Mutating a nanobody against a Roadblock/LC7 domain

The target, a Roadblock/LC7 domain-containing protein from Rhodanobacteraceae: MNTIADKDYAAEAAVCQRHVDSLVATHTGIRGAVIATTDGFEIAAHVDSSVSVAKLAAMVSSLSALSEAVSRESKIGSSRDLMIDAESGRLLLVDASTGARKRVLAVLCDNRETLGQALWAVRSCREAILRELEGH

The starting nanobody: EVQLVESGGGVVQPGGSLRLSCAASGSITSRRIMAWYRQAPGKQRELVALITVSGSTISADSVKGRFTISRVNAKDTVYLQMNSLRPEDTALYYCYMAQALADGIYEYWGQGTLVTVSS

A model of the two together, with the target as the first chain:
């Protein structure tokens, strides 16, 4: 359930937004990024005008939930990452939760980023977010 | 620096409506989060509603369906439309902004505007 009554919610959203902006600005093959709650609400987004943030947030939250369910049913533990590898690019999802605050980071890449470059960038972004939120 | 000034508070009967305004001035970027918080006597300050950089809105469960946050970027103004007010909505309402600058995240608070819902 959405717990936005928590006094730190807005400050945490601002941290998320800064890192999403930086990720897209510093990697030419990253076309956009969104952080969403598991309820499908966008917390932060940096996408071009052709992308519906609300639709993307809802869809990636559903994908994250299904990925977790499949991983648990398959007895391989909690889901860490999900990748959609498509004709003209990739969508990468990583868990960005802190404690009770459930979040997913979704990153849209084109083919100019290799898979390794994209994974490293997305995981580094996730780690930077978690470090800032935990330390402050 | 940034200054936030709230207005629109007052006394209203249960079931009534109010619209709060928050005017922001100073060194404001387009990459900012804006929100409304409230604090009732003897309680902790709580988030009421938030509008993200992209314009998405989130509301606390206690006000969902009754309060609506909105923003007019040209005026650097955020609003809180409060409908179907209840006595438990009585509180000091604060405007909040957070924005990223090169050296970190900066948070700003207004002085608050009082909303009293009395029968």
């Amino acid at each position: 359930m959405n717990t936005i009554a928590d006094k730190d919610y807005a400050a945490e959203a601002a941290v998320c937004q800064r890192h999403v902006d930086s990720l897209v600005a510093t990697h030419t093959g990253i076309r956009g990024a969104v952080i969403a709650t598991t309820d499908g609400f966008e917390i932060a987004a940096h996408v071009d005008s052709s992308v519906s943030v609300a639709k993307l947030a809802a869809m990636v939250s559903s994908l994250s939930a299904l990925s977790e369910a499949v991983s648990r049913e398959s007895k391989i533990g909690s889901s860490r990452d999900l990748m959609i590898d498509a004709e003209s690019g990739r969508l990468l999802l990583v868990d960005a939760s802190t404690g009770a605050r459930k979040r997913v980071l979704a990153v849209l890449c084109d083919n100019r980023e290799t898979l390794g470059q994209a994974l490293w960038a997305v995981r580094s972004c996730r780690e930077a977010i978690l470090r800032e939120l935990e330390g402050h | 620096e940034v200054q936030l000034v709230e207005s629109g508070g007052g006394v209203v009967q249960p079931g009534g409506s109010l619209r709060l305004s928050c005017a922001a001035s100073g060194s404001i970027t387009s990459r900012r989060i804006m929100a409304w918080y409230r604090q009732a006597p003897g309680k902790q300050r709580e988030l009421v509603a938030l509008i993200t950089v992209s314009g998405s809105t989130i509301s606390a469960d206690s006000v969902k369906g009754r309060f609506t946050i909105s923003r007019v970027n040209a005026k650097d103004t955020v609003y809180l439309q409060m409908n179907s007010l209840r006595p438990e909505d009585t509180a000091l309402y604060y405007c909040y902004m957070a924005q990223a600058l090169a050296d970190g995240i900066y948070e700003y608070w207004g002085q608050g505007t009082l909303v009293t819902v009395s029968s």

The site includes a target helix bearing Tyr9, Ala10, Ala13, Ala14, Val15, Gln17, Arg18 and Asp21, and a neighbouring loop and strand running from Phe41 to His46. The nanobody's CDR1 and CDR3 face the helix, while CDR2 reaches both regions. Residues are numbered sequentially along each chain, without an antibody numbering scheme, and all mutations are in the nanobody. Every structure and binding outcome here is computed by a model rather than measured.

1. What do R31Y, T52W and S56N do to the starting design? In CDR1, Arg31 forms a salt bridge with target Asp21. In CDR2, Thr52 and Ser56 hydrogen-bond to target Glu42, and Thr52 also rests against Glu42 and Ile43. Predicted affinity falls sharply, and the model finds no reliable binding arrangement. Losing the charge pair or crowding the site with tryptophan could each be responsible.

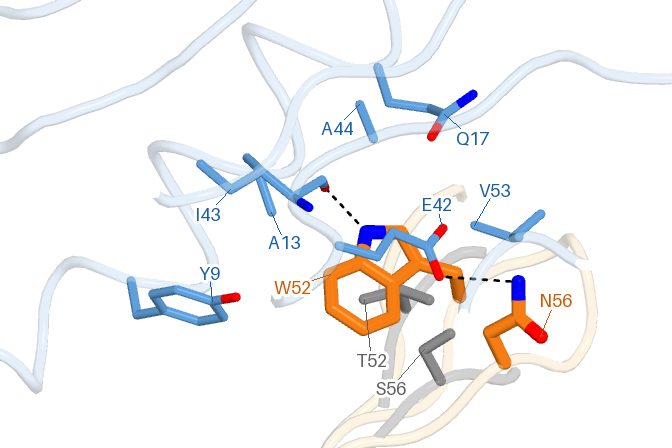
T52W and S56N near target Glu42 and Ile43, with old side chains in gray, new ones in orange and target residues in blue. Dashes in these pictures mark polar contacts in a single prediction; the discussion ignores those that don't recur across predictions.

2. How does the starting design respond to S56G, Q99L and A100P? Ser56 bonds to target Glu42. In CDR3, Gln99 has no lasting contact and Ala100 lies against target Arg18. The modelled interface improves, making this the best design so far. Pro100 spans target Ala14, Gln17 and Arg18, Gly56 bonds to Glu42 through its backbone, and Leu99 makes no stable contact. Nanobody Ser54 gains a hydrogen bond to the target's Ala45 backbone, while framework Leu47 releases target Ile4 and Ala5. Proline may add surface and stiffen the loop, though its share cannot be separated out.

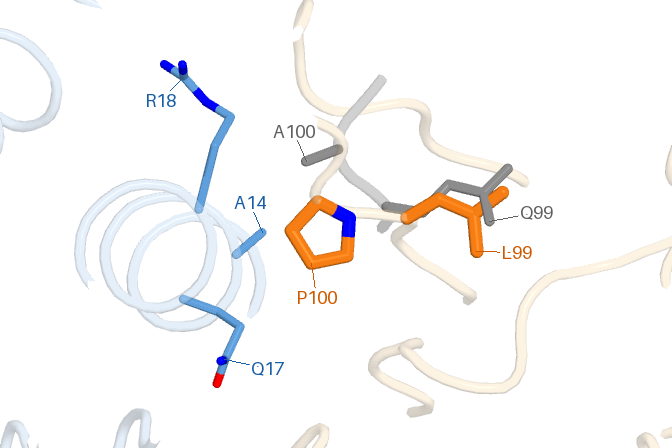
A100P and Q99L beside target Ala14, Gln17 and Arg18.

3. With those three mutations carried forward, what follows from A102D? Ala102, in CDR3, only grazes target Arg18. Predicted affinity decreases. Asp102 likewise skims the arginine, forming no salt bridge, and nanobody Pro100 loses target Ala14. A nearby opposite charge guarantees nothing, and the aspartate may instead disturb the loop.

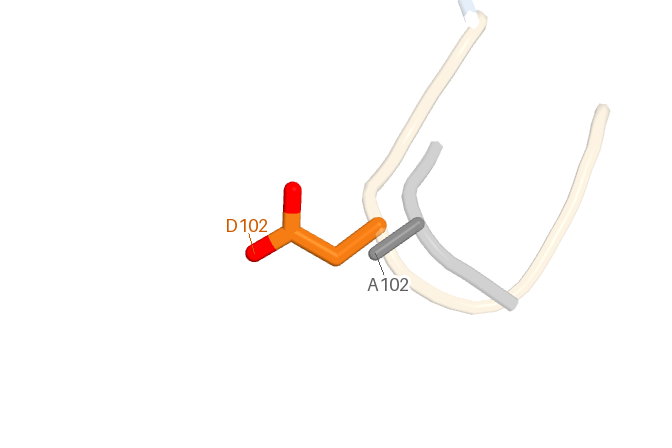
A102D, with no target residue close enough to draw.

4. What happens with R31Q, Y96F and I105R? Arg31 pairs with target Asp21, while in CDR3 Tyr96 covers target Ala10 and Ile105 covers Ala14 and Val15. The modelled interface deteriorates severely, leaving no dependable pose. Glutamine cannot keep the salt bridge, and arginine brings charge to a nonpolar patch near target Arg18. Both are plausible causes, but neither is tested alone.

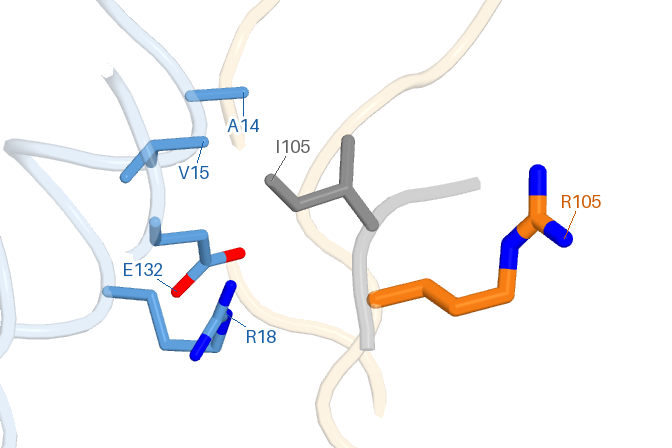
I105R near target Ala14, Val15, Arg18 and Glu132.

5. How do V53E, S54I and A98G fare? Nanobody Val53 leans on target Gln17, Ser54 bonds to the target's Ala45 backbone, and Ala98 brushes target Ala14. This mutant is predicted to diminish binding greatly, and its placement is uncertain. Glutamate might be repelled by the target's acidic residues, and glycine might loosen CDR3.

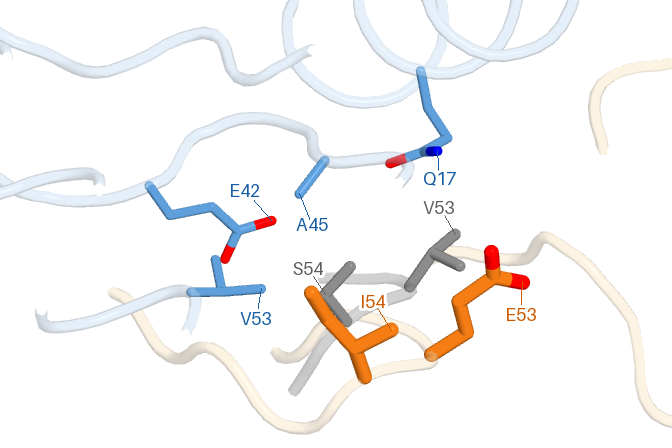
S54I and V53E laid onto the earlier pose, near target Gln17, Glu42 and Ala45.

6. What about I33S, T52H and S54G? Ile33, in CDR1, covers target Ala13 and Ala14. Thr52 contacts target Glu42 and Ile43, and Ser54 bonds to target Ala45. Predicted affinity falls steeply, with no convincing complex. Small, polar serine probably covers the alanines poorly, and the histidine ring may not fit, so the fault could be shared.

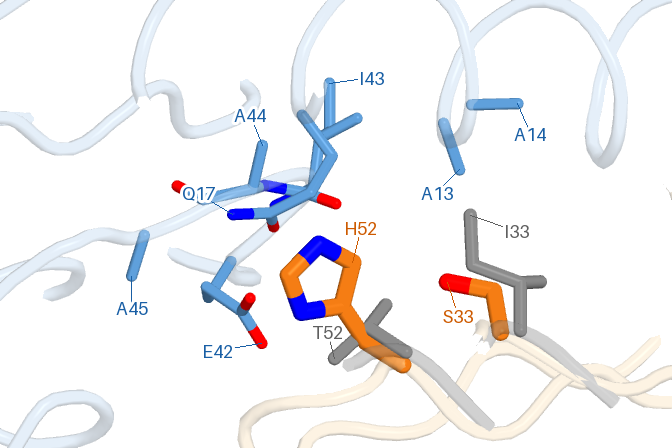
T52H and I33S laid onto the earlier pose, near target Ala13, Ala14, Glu42 and Ile43.

7. Where do the CDR2 mutations T52I, V53H and I58Y lead? Thr52 bonds to target Glu42 and nanobody Val53 meets target Gln17. Ile58, which initially touched target Ile4 and Tyr9, now has no steady partner. Predicted affinity is about the same, and the mutant is not kept. Ile52 still rests on Glu42 and Ile43 without the hydrogen bond, His53 leaves Gln17, and Ser54 loses its bond. Meanwhile nanobody Tyr58 and Leu50 reach target Tyr9, and Arg31 adds target Gln17 and His46. Gains and losses may cancel.

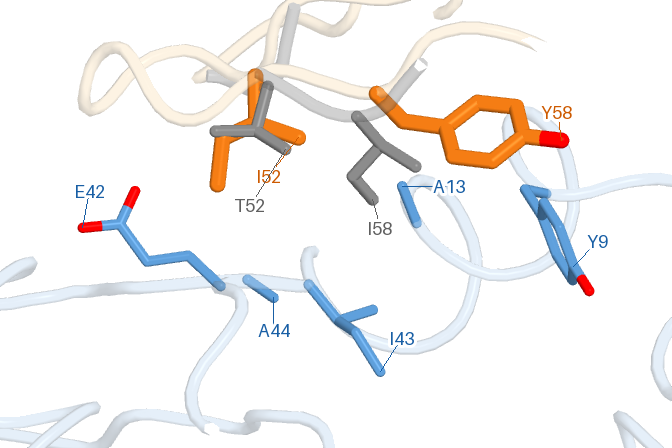
T52I and I58Y near target Tyr9, Glu42 and Ile43.

8. What does S54M do alone? Ser54 hydrogen-bonds to the backbone of target Ala45. The modelled interface holds level, so serine stays. Met54 lies against the target's Ala45 and Val53, suggesting that nonpolar contact can stand in for this bond.

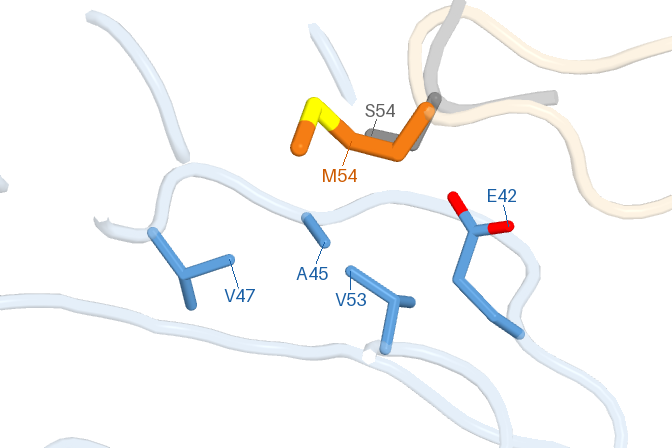
S54M beside target Glu42, Ala45, Val47 and Val53.

9. What comes of S54G, G56R and G104F? Ser54 bonds to target Ala45, the Gly56 backbone bonds to target Glu42, and Gly104 in CDR3 scarcely reaches target Arg18. Predicted affinity decreases. The nanobody shifts, with Arg56 settling on target Phe41 instead of pairing with Glu42. Gly54 and Phe104 make only glancing contacts, and Thr52 no longer packs against Glu42. Losing two hydrogen bonds with little in return may explain the decline.

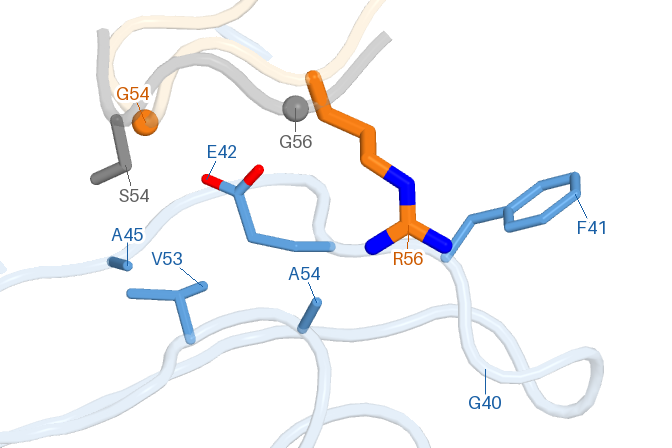
G56R and S54G near target Phe41, Glu42 and Ala45.

10. Does the isomer swap I58L matter? Ile58 has no lasting contact with the target. The mutation is predicted to boost binding, and it joins the best design so far. Leu58 sits against target Tyr9 and Phe41, while nanobody Leu50 gains Tyr9 and Thr52 gains Phe41. Thr52 gives up target Glu42, and Ser54 loses its bond to target Ala45. Leucine branches farther from the backbone than isoleucine, which probably lets it fit both rings well enough to outweigh those hydrogen bonds.

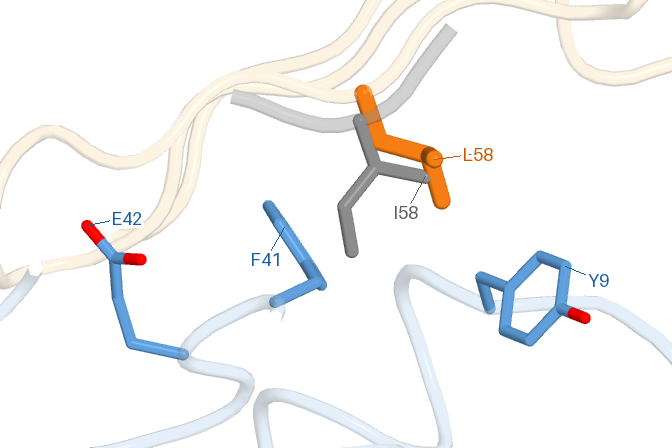
I58L beside target Tyr9, Phe41 and Glu42.

11. With Leu58 in place, what do V53N, L101G and G104D bring? Nanobody Val53 rests on target Gln17, while Leu101 and Gly104 in CDR3 graze target Arg18. The modelled interface deteriorates. Asn53 and Gly101 keep similar contacts, but Asp104 lands near target Glu132, and framework Tyr37 loses a hydrogen bond to target Asp8. Thr52 regains its bond to target Glu42 and Ile105 adds target Ala11, without making up the difference. Repulsion between Asp104 and Glu132 is a likely contributor.

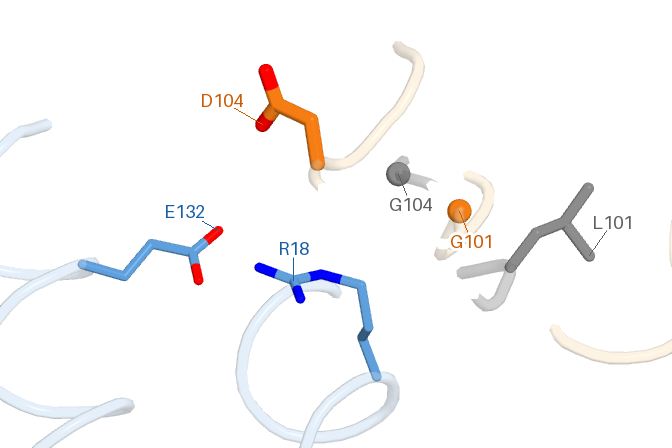
G104D and L101G near target Arg18 and Glu132.

12. How does the design take T57Q, A98P and P100K? Thr57 in CDR2 skims target Phe41, Ala98 brushes target Ala14, and Pro100 spans target Ala14, Gln17 and Arg18. Predicted affinity falls heavily, and no trustworthy pose emerges. Lysine would replace a compact ring with a positive charge beside Arg18, and proline at 98 could distort CDR3. Either might be the cause.

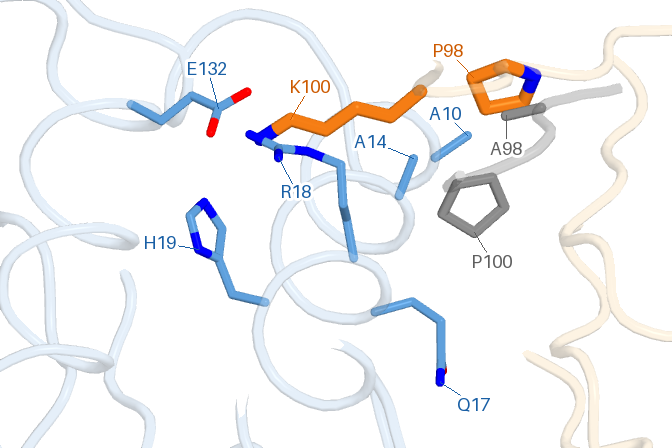
P100K and A98P laid onto the earlier pose, near target Ala14, Gln17 and Arg18.

13. What is the effect of L58V? Leu58 contacts target Tyr9 and Phe41. This single mutation is predicted to diminish binding drastically, with no credible docking arrangement. Valine is probably too short to reach both rings. However, isoleucine was tolerated here without steady contact, so the contacts do not explain the size of the drop.

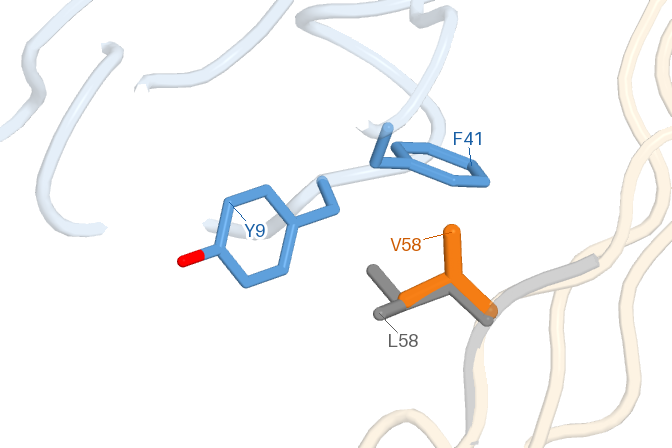
L58V laid onto the earlier pose, beside target Tyr9 and Phe41.

14. What changes with T57I? Thr57 lies at the fringe of target Phe41. Predicted affinity hardly moves, and threonine is retained. Ile57 remains just as peripheral, although nanobody Gly56 recovers a backbone bond to target Glu42. Extra nonpolar surface seems to offer little where it cannot be buried.

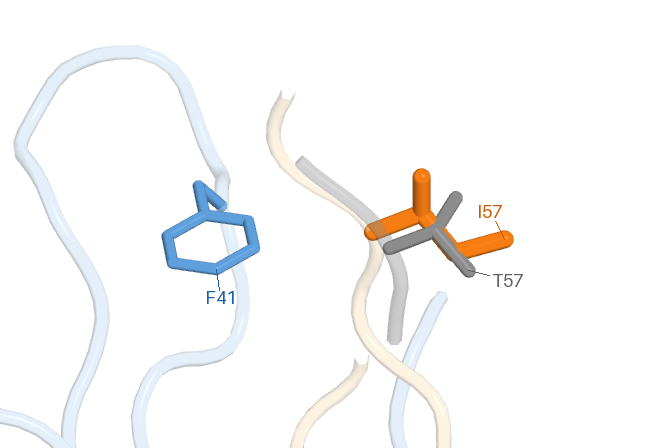
T57I beside target Phe41.

15. What does L101E do? Leu101 makes only slight contact with target Arg18. The modelled interface is essentially unchanged, so leucine stays. Glu101 forms no salt bridge with the arginine, and nanobody Pro100 loses target Ala14. Position 101 probably faces mostly solvent.

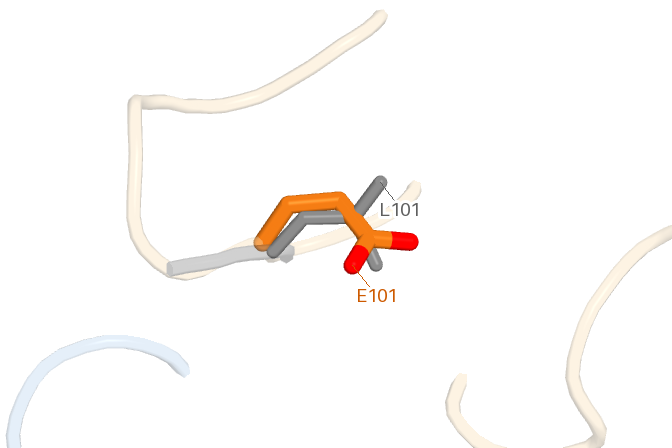
L101E, with no target residue close enough to draw.

The best design overall is mutant 10, which carries S56G, I58L, Q99L and A100P. Its predicted binding is far better than that of the starting design, and the model is moderately confident in its interface.

Its sequence: EVQLVESGGGVVQPGGSLRLSCAASGSITSRRIMAWYRQAPGKQRELVALITVSGGTLSADSVKGRFTISRVNAKDTVYLQMNSLRPEDTALYYCYMALPLADGIYEYWGQGTLVTVSS

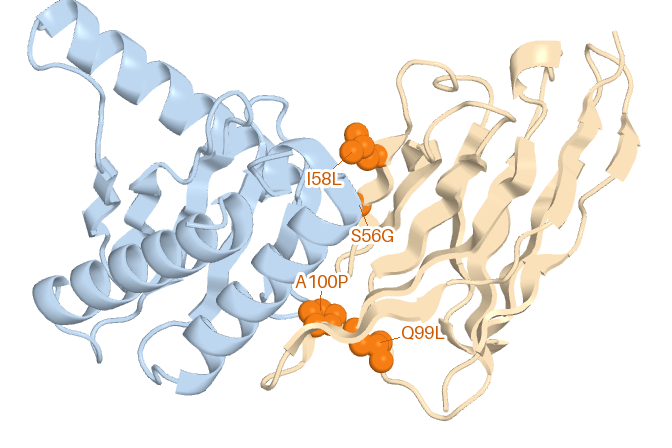
The final complex, with the target in pale blue, the nanobody in pale orange and side chains that differ from the start as orange spheres.

The predictions favor close nonpolar contact over two patches. At the target's Tyr9 and Phe41, they favor leucine at nanobody position 58, supported by Leu50 and Thr52. This is the clearest preference, since single mutations establish it. Along the target helix, the best design uses Ile33, Tyr96, Pro100 and Ile105 to cover Ala10, Ala13, Ala14 and Val15, with nanobody Val53 and Pro100 against Gln17. Nanobody Arg31 supplies a positive partner for target Asp21, and Tyr37 a hydrogen bond to target Asp8. These roles are less certain, as those positions were mutated only in groups or not at all.

Nanobody positions 54, 57 and 101 tolerate some variation, and hydrogen bonds to target Glu42 and Ala45 appear negotiable. The predictions argue against valine at 58 and aspartate at 102. More tentatively, they disfavor removing Arg31, large rings at 52, serine at 33, positive charge at 100 or 105, and an acid at 104 near target Glu132.